# Design review: a minibinder for a Pleosporales cyanovirin-N domain protein

The starting design is a 69-residue helical minibinder that sits against strands and tryptophan-rich loops of a cyanovirin-N domain-containing protein from Pleosporales. All structures and binding outcomes here are computed predictions, not laboratory measurements.

Target sequence: MSDTTDSHTMYTPTTTASEHTLPGTLSDYYYPEREEAVPAQIPRHGCTYILRATSCDDDSVLTLVNGSVVLAARDTTHGSIYWECVETQGWLGWRNCSSNRFLCHDGNGRLKCTAELGSGWRQFTVTPVPKGGYVMQMLDWWTLRPVVVDPEAGLRKLGRNGDKLSEGVVWEFIKVKP

Starting binder: SLAADVAEAEAILANGSAEERRRNLKALMRSVTGRTGNTHLYVQFLQATRKIAKAKGLHEEVKPIIREM

In silico complex, binder last:
Amino acid sequence: MSDTTDSHTMYTPTTTASEHTLPGTLSDYYYPEREEAVPAQIPRHGCTYILRATSCDDDSVLTLVNGSVVLAARDTTHGSIYWECVETQGWLGWRNCSSNRFLCHDGNGRLKCTAELGSGWRQFTVTPVPKGGYVMQMLDWWTLRPVVVDPEAGLRKLGRNGDKLSEGVVWEFIKVKP
Amino acid sequence: SLAADVAEAEAILANGSAEERRRNLKALMRSVTGRTGNTHLYVQFLQATRKIAKAKGLHEEVKPIIREM
């Protein structure tokens, strides 16, 4: 039985862990452990994923194209759609398997894939949403902000300048076998 | 606990030189992050620390410390 509690500080303990010792973290969350555990939907350290945006057009996935982070139709010709989850101190990070760089934001709220481990604004957490799937949030100073479609998205770019979870892109994390 | 960590942040920000505050606050932030593993509790700690810093006129001093973390 796989143990989802390896990242339980990000959402919870359930029953998976039935015991609840984290009072402040439970007020606005769904508790996945109240629901039957959903296999392989929560990113785990060391695993590689395709990040599908379920709130957008069919088969739009997080993609690195010529150094730019965009939502694009799934492309089977190279590994620019594969992102390794790297967890550090409770935060998730996303390393692009082609560029070997981390997803981050750039002070202006746009997502980029330029960070190295140990630098920059590259701290993510995930929050489940009622309709299924997850919104990703990034730490921005002392606030969590959702990843959203950039309002100037002629190129379908993403940003971190939303204010509410309802503004966030909803993601499915599709595990890729090693 | 969150309350204990916030009280320590307040104690750090109440005295000392700017260099001492920076060093001690960074050490506290690393400790809180490493201990909790709970990203939302860490964000609550940051929000409380920011509030304390603003009340003491130290917001611009604390802001870059948070960026470095």
């Amino acid at each position: 039985m796989s143990d989802t509690t390896d990242s339980h500080t990000m959402y919870t303990p359930t029953t998976t862990a039935s015991e609840h010792t984290l009072p402040g973290t439970l007020s606005d969350y769904y508790y996945p452990e109240r629901e039957e555990a959903v296999p392989a939907q929560i990113p785990r350290h060391g695993c590689t994923y395709i990040l599908r945006a379920t709130s957008c057009d069919d088969d739009s996935v997080l993609t690195l194209v010529n150094g730019s982070v965009v939502l694009a139709a799934r492309d089977t010709t190279h590994g620019s759609i594969y992102w390794e989850c790297v967890e550090t101190q409770g935060w998730l990070g996303w390393r692009n398997c082609s560029s070997n760089r981390f997803l981050c934001h750039d002070g202006n709220g746009r997502l980029k894939c330029t960070a190295e481990l140990g630098s920059g604004w590259r701290q993510f957490t995930v929050t489940p949403v009622p309709k299924g799937g997850y919104v990703m949030q990034m730490l921005d100073w002392w606030t969590l902000r959702p990843v959203v479609v950039d309002p100037e998205a002629g190129l379908r770019k993403l940003g971190r300048n939303g204010d509410k979870l309802s503004e966030g892109v909803v993601w499915e994390f599709i595990k890729v076998k090693p | 606990s969150l309350a204990a960590d916030v009280a320590e942040a307040e104690a750090i920000l109440a005295n000392g030189s700017a260099e001492e505050r920076r060093r001690n606050l960074k050490a506290l932030m690393r400790s809180v992050t490493g201990r909790t593993g709970n990203t939302h509790l860490y964000v609550q700690f940051l929000q409380a620390t920011r509030k304390i810093a603003k009340a003491k006129g130290l917001h611009e001093e604390v802001k870059p410390i948070i960026r470095e973390m």

Binder helix 3 runs across the site. Its Thr39 meets target Trp91 and Thr125, His40 and Val43 rest on target Leu144, and Leu46, Gln47 and Arg50 gather around target Trp142. From helix 4, His59, Lys63, Ile66 and Arg67 together cover target Trp121, Trp141 and Trp142, while Thr33 in helix 2 touches target Gln89.

All mutations are in the binder. Each variant is built on and compared with the baseline, the best design up to that point.

## Helix 3 and its flanks

The first variant combines Arg50→Ile and Ile66→Tyr. Both original residues contact target Trp142, and Ile66 also meets Trp141. Predicted affinity falls, and the binder cannot be placed reliably. A tyrosine may crowd the two tryptophans, but either mutation could be responsible.

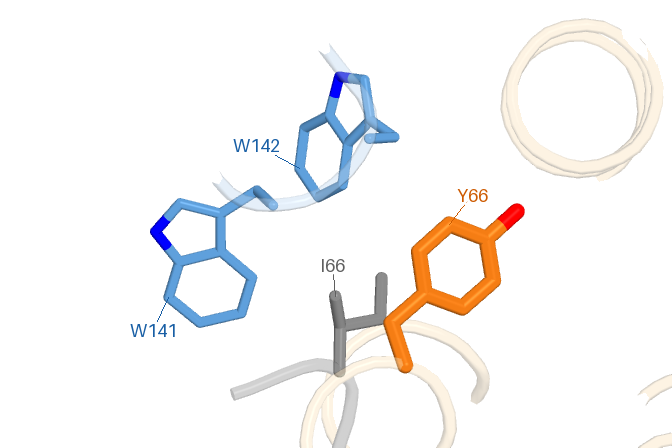
Ile66→Tyr beside target Trp141 and Trp142, with the old side chain gray, the new one orange and target residues blue. Only one of the repeated predictions is pictured each time, with dashes for its possible hydrogen bonds; only those that persist from model to model count as bonds in the text.

Gly37→Asp changes a loop residue that grazes target Gln89 and Gly90, while Arg50→Gln shortens a side chain lying on target Trp142. The pair is predicted to be damaging. No dependable complex emerges to explain this, though glycine can adopt backbone angles that other residues find costly, and the loop may need them.

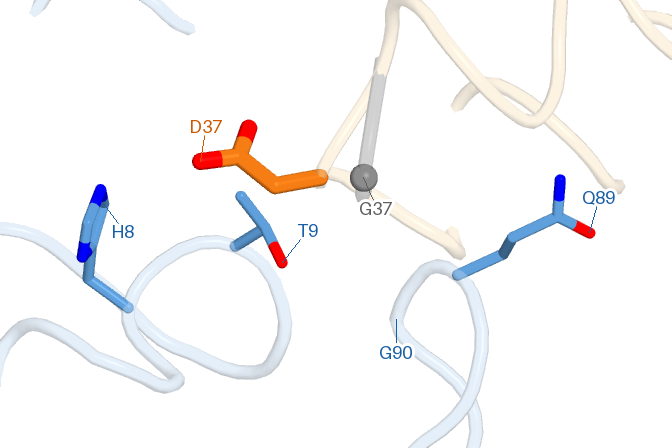
Gly37→Asp, overlaid on the baseline pose, near target Gln89 and Gly90.

Gly37→Ser alters the same glycine, together with His40→Asp at a helix 3 contact with target Leu144. This is a poorer predicted binder, and its position is uncertain. A short, charged aspartate would plausibly cover leucine less well than a histidine ring does.

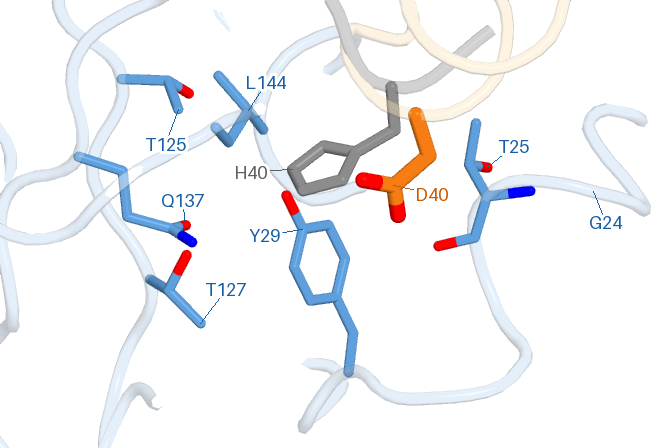
His40→Asp, overlaid on the baseline pose, near target Thr125, Thr127, Gln137 and Leu144.

Arg30→Val replaces a helix 2 residue that only brushes target Gln89, and Asn38→Asp a loop residue with no lasting target contact. The mutations are predicted to be tolerated, with no clear gain, and are not kept. The binder shifts, but Val30 remains marginal and Asp38 finds no steady partner, which may be why so little changes.

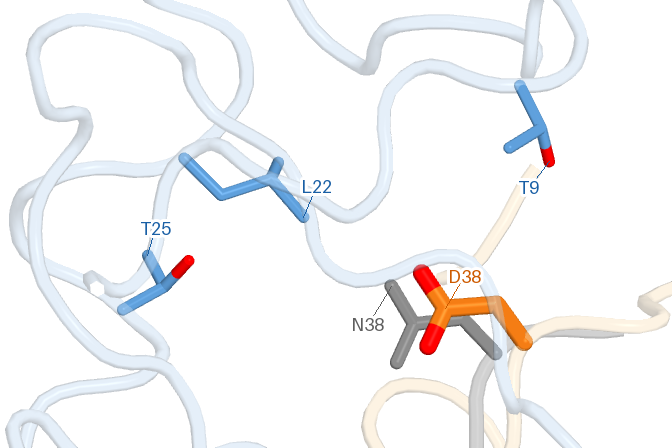
Asn38→Asp with target Thr9, Leu22 and Thr25.

His40→Gln and Arg50→Met change the helix 3 contacts with target Leu144 and Trp142, respectively. Predicted affinity falls. Losing the histidine ring could loosen the packing on Leu144, but there is no trustworthy structure to check, and the two effects cannot be separated.

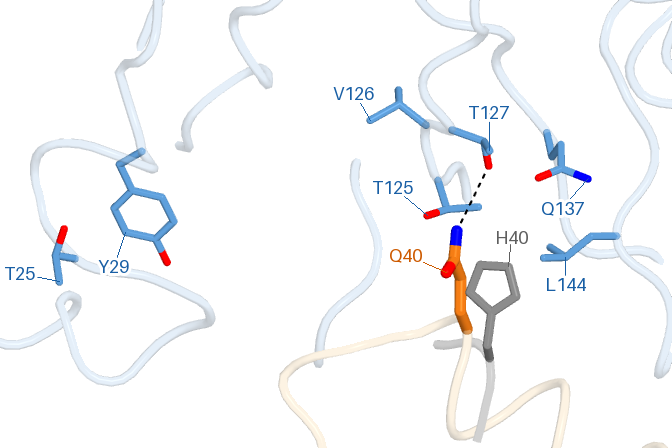
His40→Gln among target Thr125, Thr127, Gln137 and Leu144.

Leu46→Ile reshapes a residue lying against target Leu139 and Trp142, and Lys63→Ala trims one that lies along target Trp141 and Trp142. The combination is predicted to be damaging and leaves the binding mode unresolved. Isoleucine branches nearer the backbone and may fit less well, while alanine lacks the long carbon chain that lysine can lay on an aromatic ring.

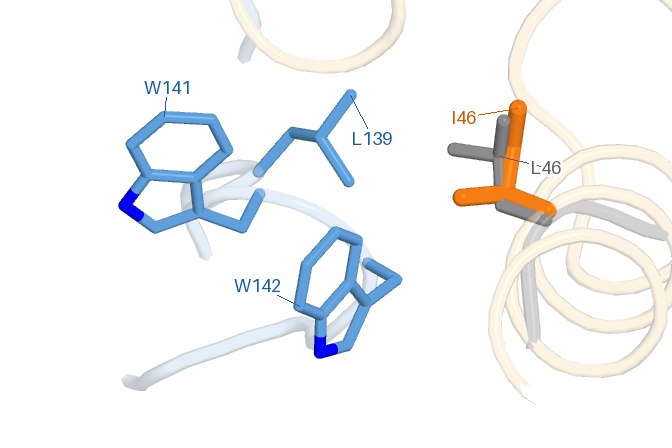
Leu46→Ile, overlaid on the baseline pose, with target Leu139, Trp141 and Trp142.

Leu46→Val and Arg50→Ser shorten two neighbors of target Trp142, the first of which also touches Leu139. The result is a poorer predicted binder with no well-defined placement. The smaller side chains probably leave the tryptophan less covered. The starting design remains the baseline.

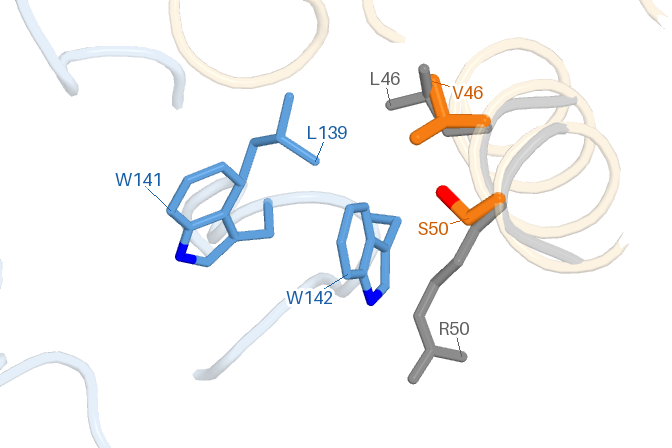
Leu46→Val and Arg50→Ser, overlaid on the baseline pose, with target Leu139, Trp141 and Trp142.

## Around target Trp91 and Trp142

Thr39→Pro replaces a residue early in helix 3 that rests on target Trp91 and hydrogen-bonds to Thr125. It comes with His59→Phe, at a helix 4 contact with target Trp142. Predicted affinity rises sharply, and this variant becomes the baseline.

Pro39 gives up the hydrogen bond and fits against target Gly90, Trp91 and Thr125. Phe59 keeps the Trp142 contact, while binder Lys63 and Ile66 lose theirs. Proline often suits a helix's first turn and packs well on aromatic rings, and phenylalanine offers tryptophan a less polar partner. Either or both could account for the gain.

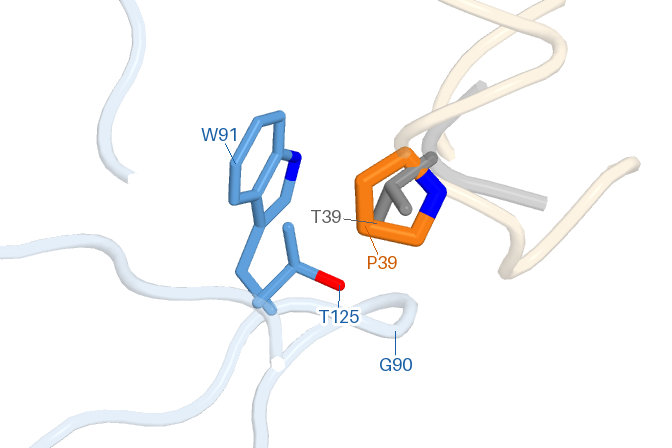
Thr39→Pro against target Gly90, Trp91 and Thr125.

Leu46→Phe changes the contact with target Leu139 and Trp142, and Arg50→Pro the Trp142 contact one turn along. Together they are predicted to be severely damaging, and no reliable arrangement is found. Proline this far into helix 3 probably disrupts its backbone hydrogen bonds, and phenylalanine may be too bulky.

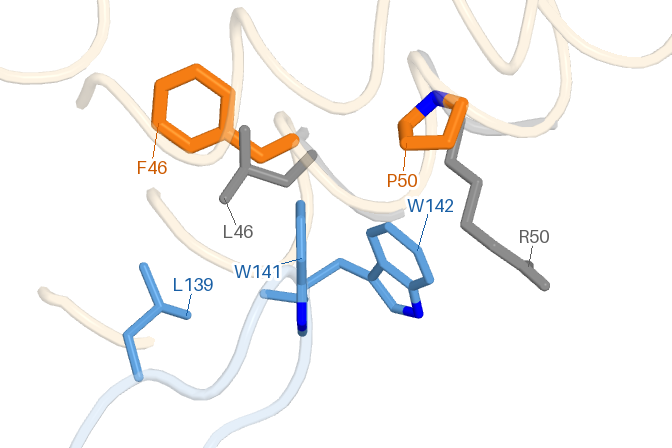
Leu46→Phe and Arg50→Pro, overlaid on the baseline pose, with target Leu139, Trp141 and Trp142.

Gly37→Glu and Pro39→Asp place acids where glycine skims target Gln89 and Gly90 and proline meets Gly90, Trp91 and Thr125. This is a far poorer predicted binder, without a convincing docked structure. Exchanging proline's nonpolar ring for a charge beside Trp91 is a likely cost, perhaps compounded by loop strain.

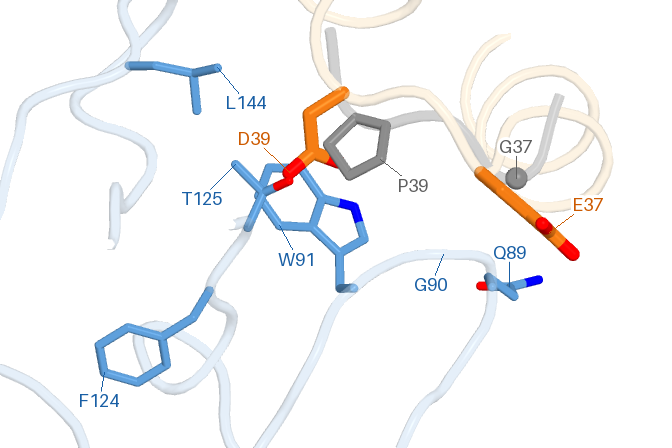
Pro39→Asp and Gly37→Glu, overlaid on the baseline pose, near target Gln89, Gly90, Trp91 and Thr125.

Pro39→Asp, at the same Trp91 contact, is next paired with Arg50→Glu, which reverses a charge beside target Trp142. Predicted affinity falls steeply, and the binder's position is again unclear. The shared aspartate is a natural suspect, although it is never tested alone.

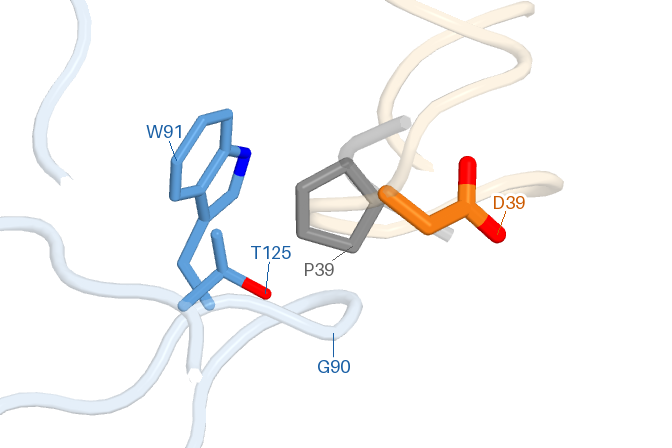
Pro39→Asp, overlaid on the baseline pose, with target Gly90, Trp91 and Thr125.

Leu46→Gln puts a polar residue at the contact with target Leu139 and Trp142, while Arg67→Ala shortens a side chain now resting on target Trp141. The pair is predicted to be damaging. Gln46 retains Trp142 but loses Leu139, Ala67 still meets Trp141, and binder Ile66 regains Trp142. An amide probably suits this hydrophobic patch less well than leucine, and alanine offers little packing surface.

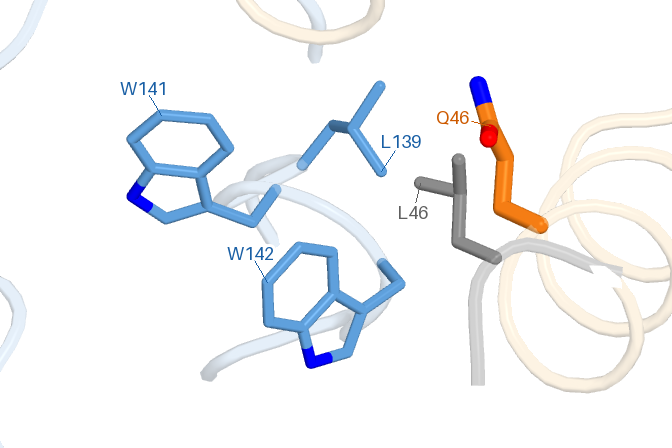
Leu46→Gln with target Leu139, Trp141 and Trp142.

## Target Gln89 and the tryptophan loops

Gly34→Arg adds a side chain where helix 2 lightly touches target Gln89, and Arg50→Met removes a charge from the contact with target Trp142. The variant is a better predicted binder, and both mutations are carried forward.

Arg34 stays at the fringe of Gln89, Met50 lies on Trp142, and binder His40 gains a contact with target Thr125. Flexible, nonpolar methionine may suit the tryptophan ring, while replacing glycine may steady helix 2. The earlier loss with Met50 could therefore reflect its partner His40→Gln or the different baseline.

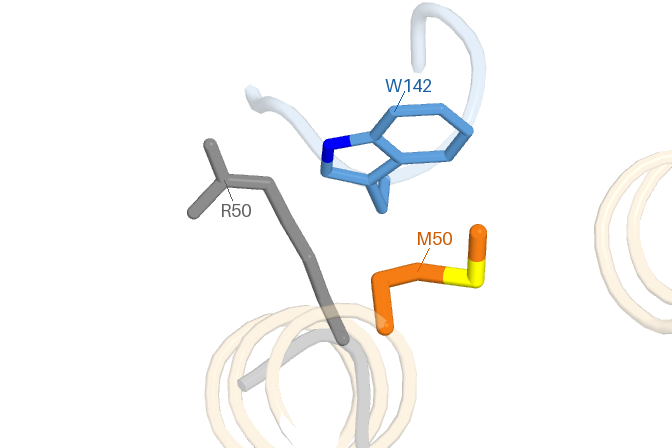
Arg50→Met beside target Trp142.

Arg34→Trp changes that fringe position near target Gln89, and Leu46→Glu replaces a leucine that in this baseline rests on target Trp142. Predicted affinity falls a long way. Trp34 has no persistent partner and Glu46 hardly reaches Trp141 and Trp142, although binder Arg67 picks up target Trp121. Lost hydrophobic packing at position 46 seems the likelier cause, since a carboxylate is costly to bury.

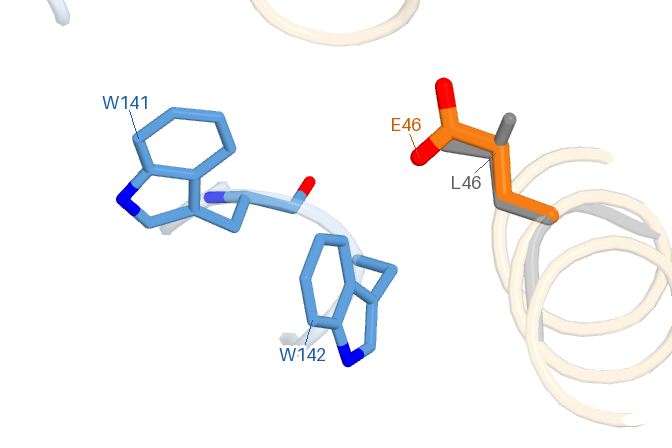
Leu46→Glu near target Trp141 and Trp142, with the baseline binder overlaid on the new pose.

Thr33→Gln lengthens the helix 2 residue touching target Gln89, and Arg67→Pro changes a helix 4 contact with target Trp141. This pairing is predicted to be advantageous and becomes the baseline.

Gln33 still lies against Gln89 and now hydrogen-bonds to both it and target Trp91. Pro67 contacts target Trp121 and Trp141, while binder His40 loses Thr125. The longer amide appears to reach partners that threonine cannot, and proline so near the chain's end may supply a compact packing surface with little harm to the helix. Their separate contributions are unknown.

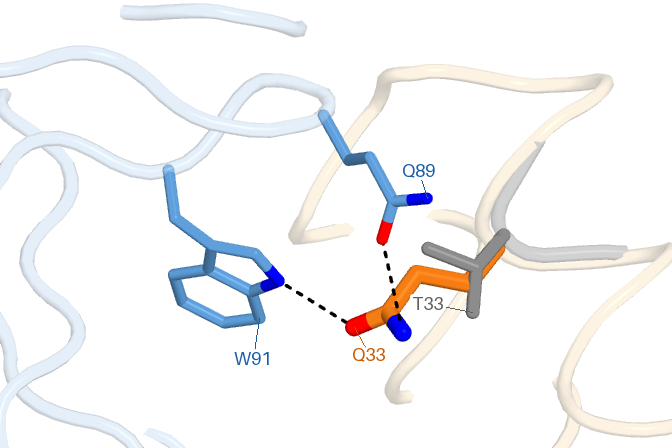
Thr33→Gln with target Gln89 and Trp91, the previous binder overlaid on the new pose.

## The binder loop and its neighboring helices

Arg34→Met and Tyr42→Leu replace residues in glancing contact with target Gln89 and Trp91, respectively. Predicted affinity is essentially unchanged, so the baseline stands. Met34 remains peripheral, while Leu42 settles against Trp91. An added contact evidently need not bring a net gain.

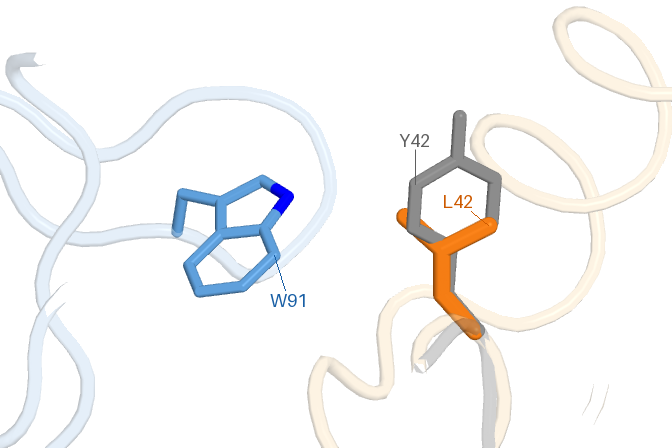
Tyr42→Leu beside target Trp91.

Gly37→Tyr puts a ring on the loop skirting target Gln89 and Gly90, and Pro67→Ala changes the contact with target Trp121 and Trp141. The variant is a poorer predicted binder. Binder Tyr37 and Arg34 both lean on Gln89, but Gln33 loses its hydrogen bond there, and Ala67 keeps only Trp141. Those losses may outweigh the new packing.

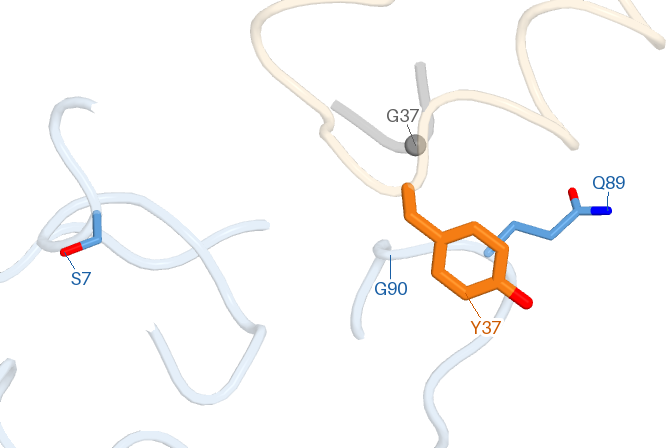
Gly37→Tyr with target Ser7, Gln89 and Gly90.

Gly37→Val and Met50→Val introduce branched side chains at the same loop site and at the contact with target Trp142. They are predicted to be damaging. Each valine keeps its predecessor's contacts, but the binder shifts, Gln33 loses its hydrogen bond to target Gln89, and Lys63 loses a Trp142 contact it had regained. Valine may restrict the loop or fit the tryptophan less well than methionine.

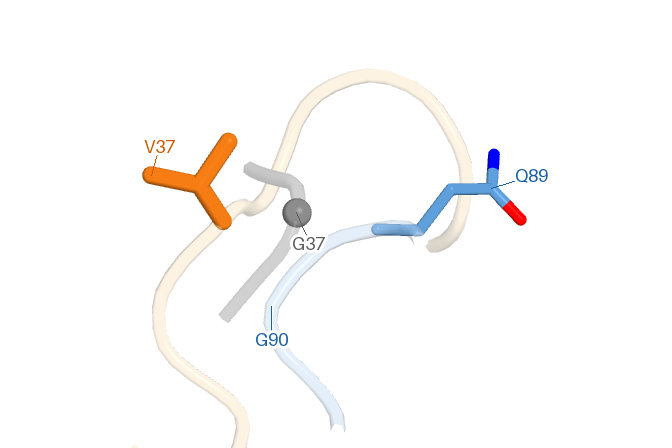
Gly37→Val near target Gln89 and Gly90, with the baseline binder overlaid on the new pose.

## The whole interface

The best design of the series carries Thr33→Gln, Gly34→Arg, Thr39→Pro, Arg50→Met, His59→Phe and Arg67→Pro. It is a far better predicted binder than the start, and its interface is modelled with confidence.

Final binder: SLAADVAEAEAILANGSAEERRRNLKALMRSVQRRTGNPHLYVQFLQATMKIAKAKGLFEEVKPIIPEM

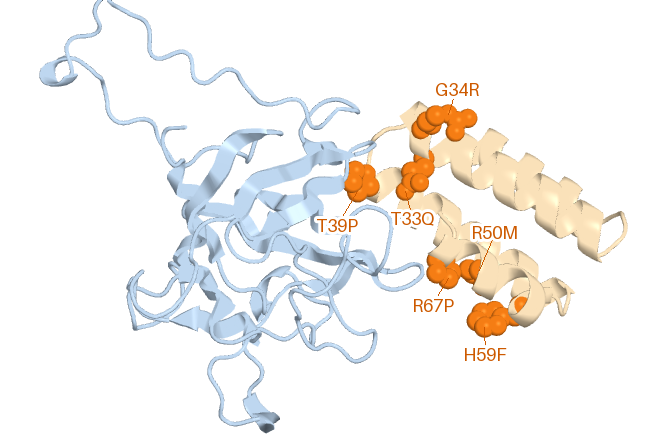
The final complex, with the target pale blue, the binder pale orange and side chains that differ from the start as orange spheres.

The predictions favor a largely nonpolar cover for the target's loop tryptophans. Binder Leu46, Met50 and Phe59 surround Trp142, Lys63 and Ile66 span Trp141 and Trp142, and Pro67 meets Trp121 and Trp141. On the target's strands, the favored design sets Pro39 against Trp91 and Thr125, with His40 and Val43 over Leu144.

Binder amides supply the hydrogen bonds: Gln33 to target Gln89 and Trp91, and Gln47 to the backbone of target Trp142. Val43 and Gln47 are never varied, so their roles rest on the modelled contacts alone. Binder positions 30, 34, 38 and 42 appear to allow some choice.

Because every variant carries two mutations, preferences for single residues remain inferences. With that limit, the predictions favor keeping Gly37, His40 and Leu46, since every variant replacing one of them fares worse. They disfavor acidic side chains at 39, 40, 46 and 50, short side chains or proline at 50, and alanine at 63 or 67.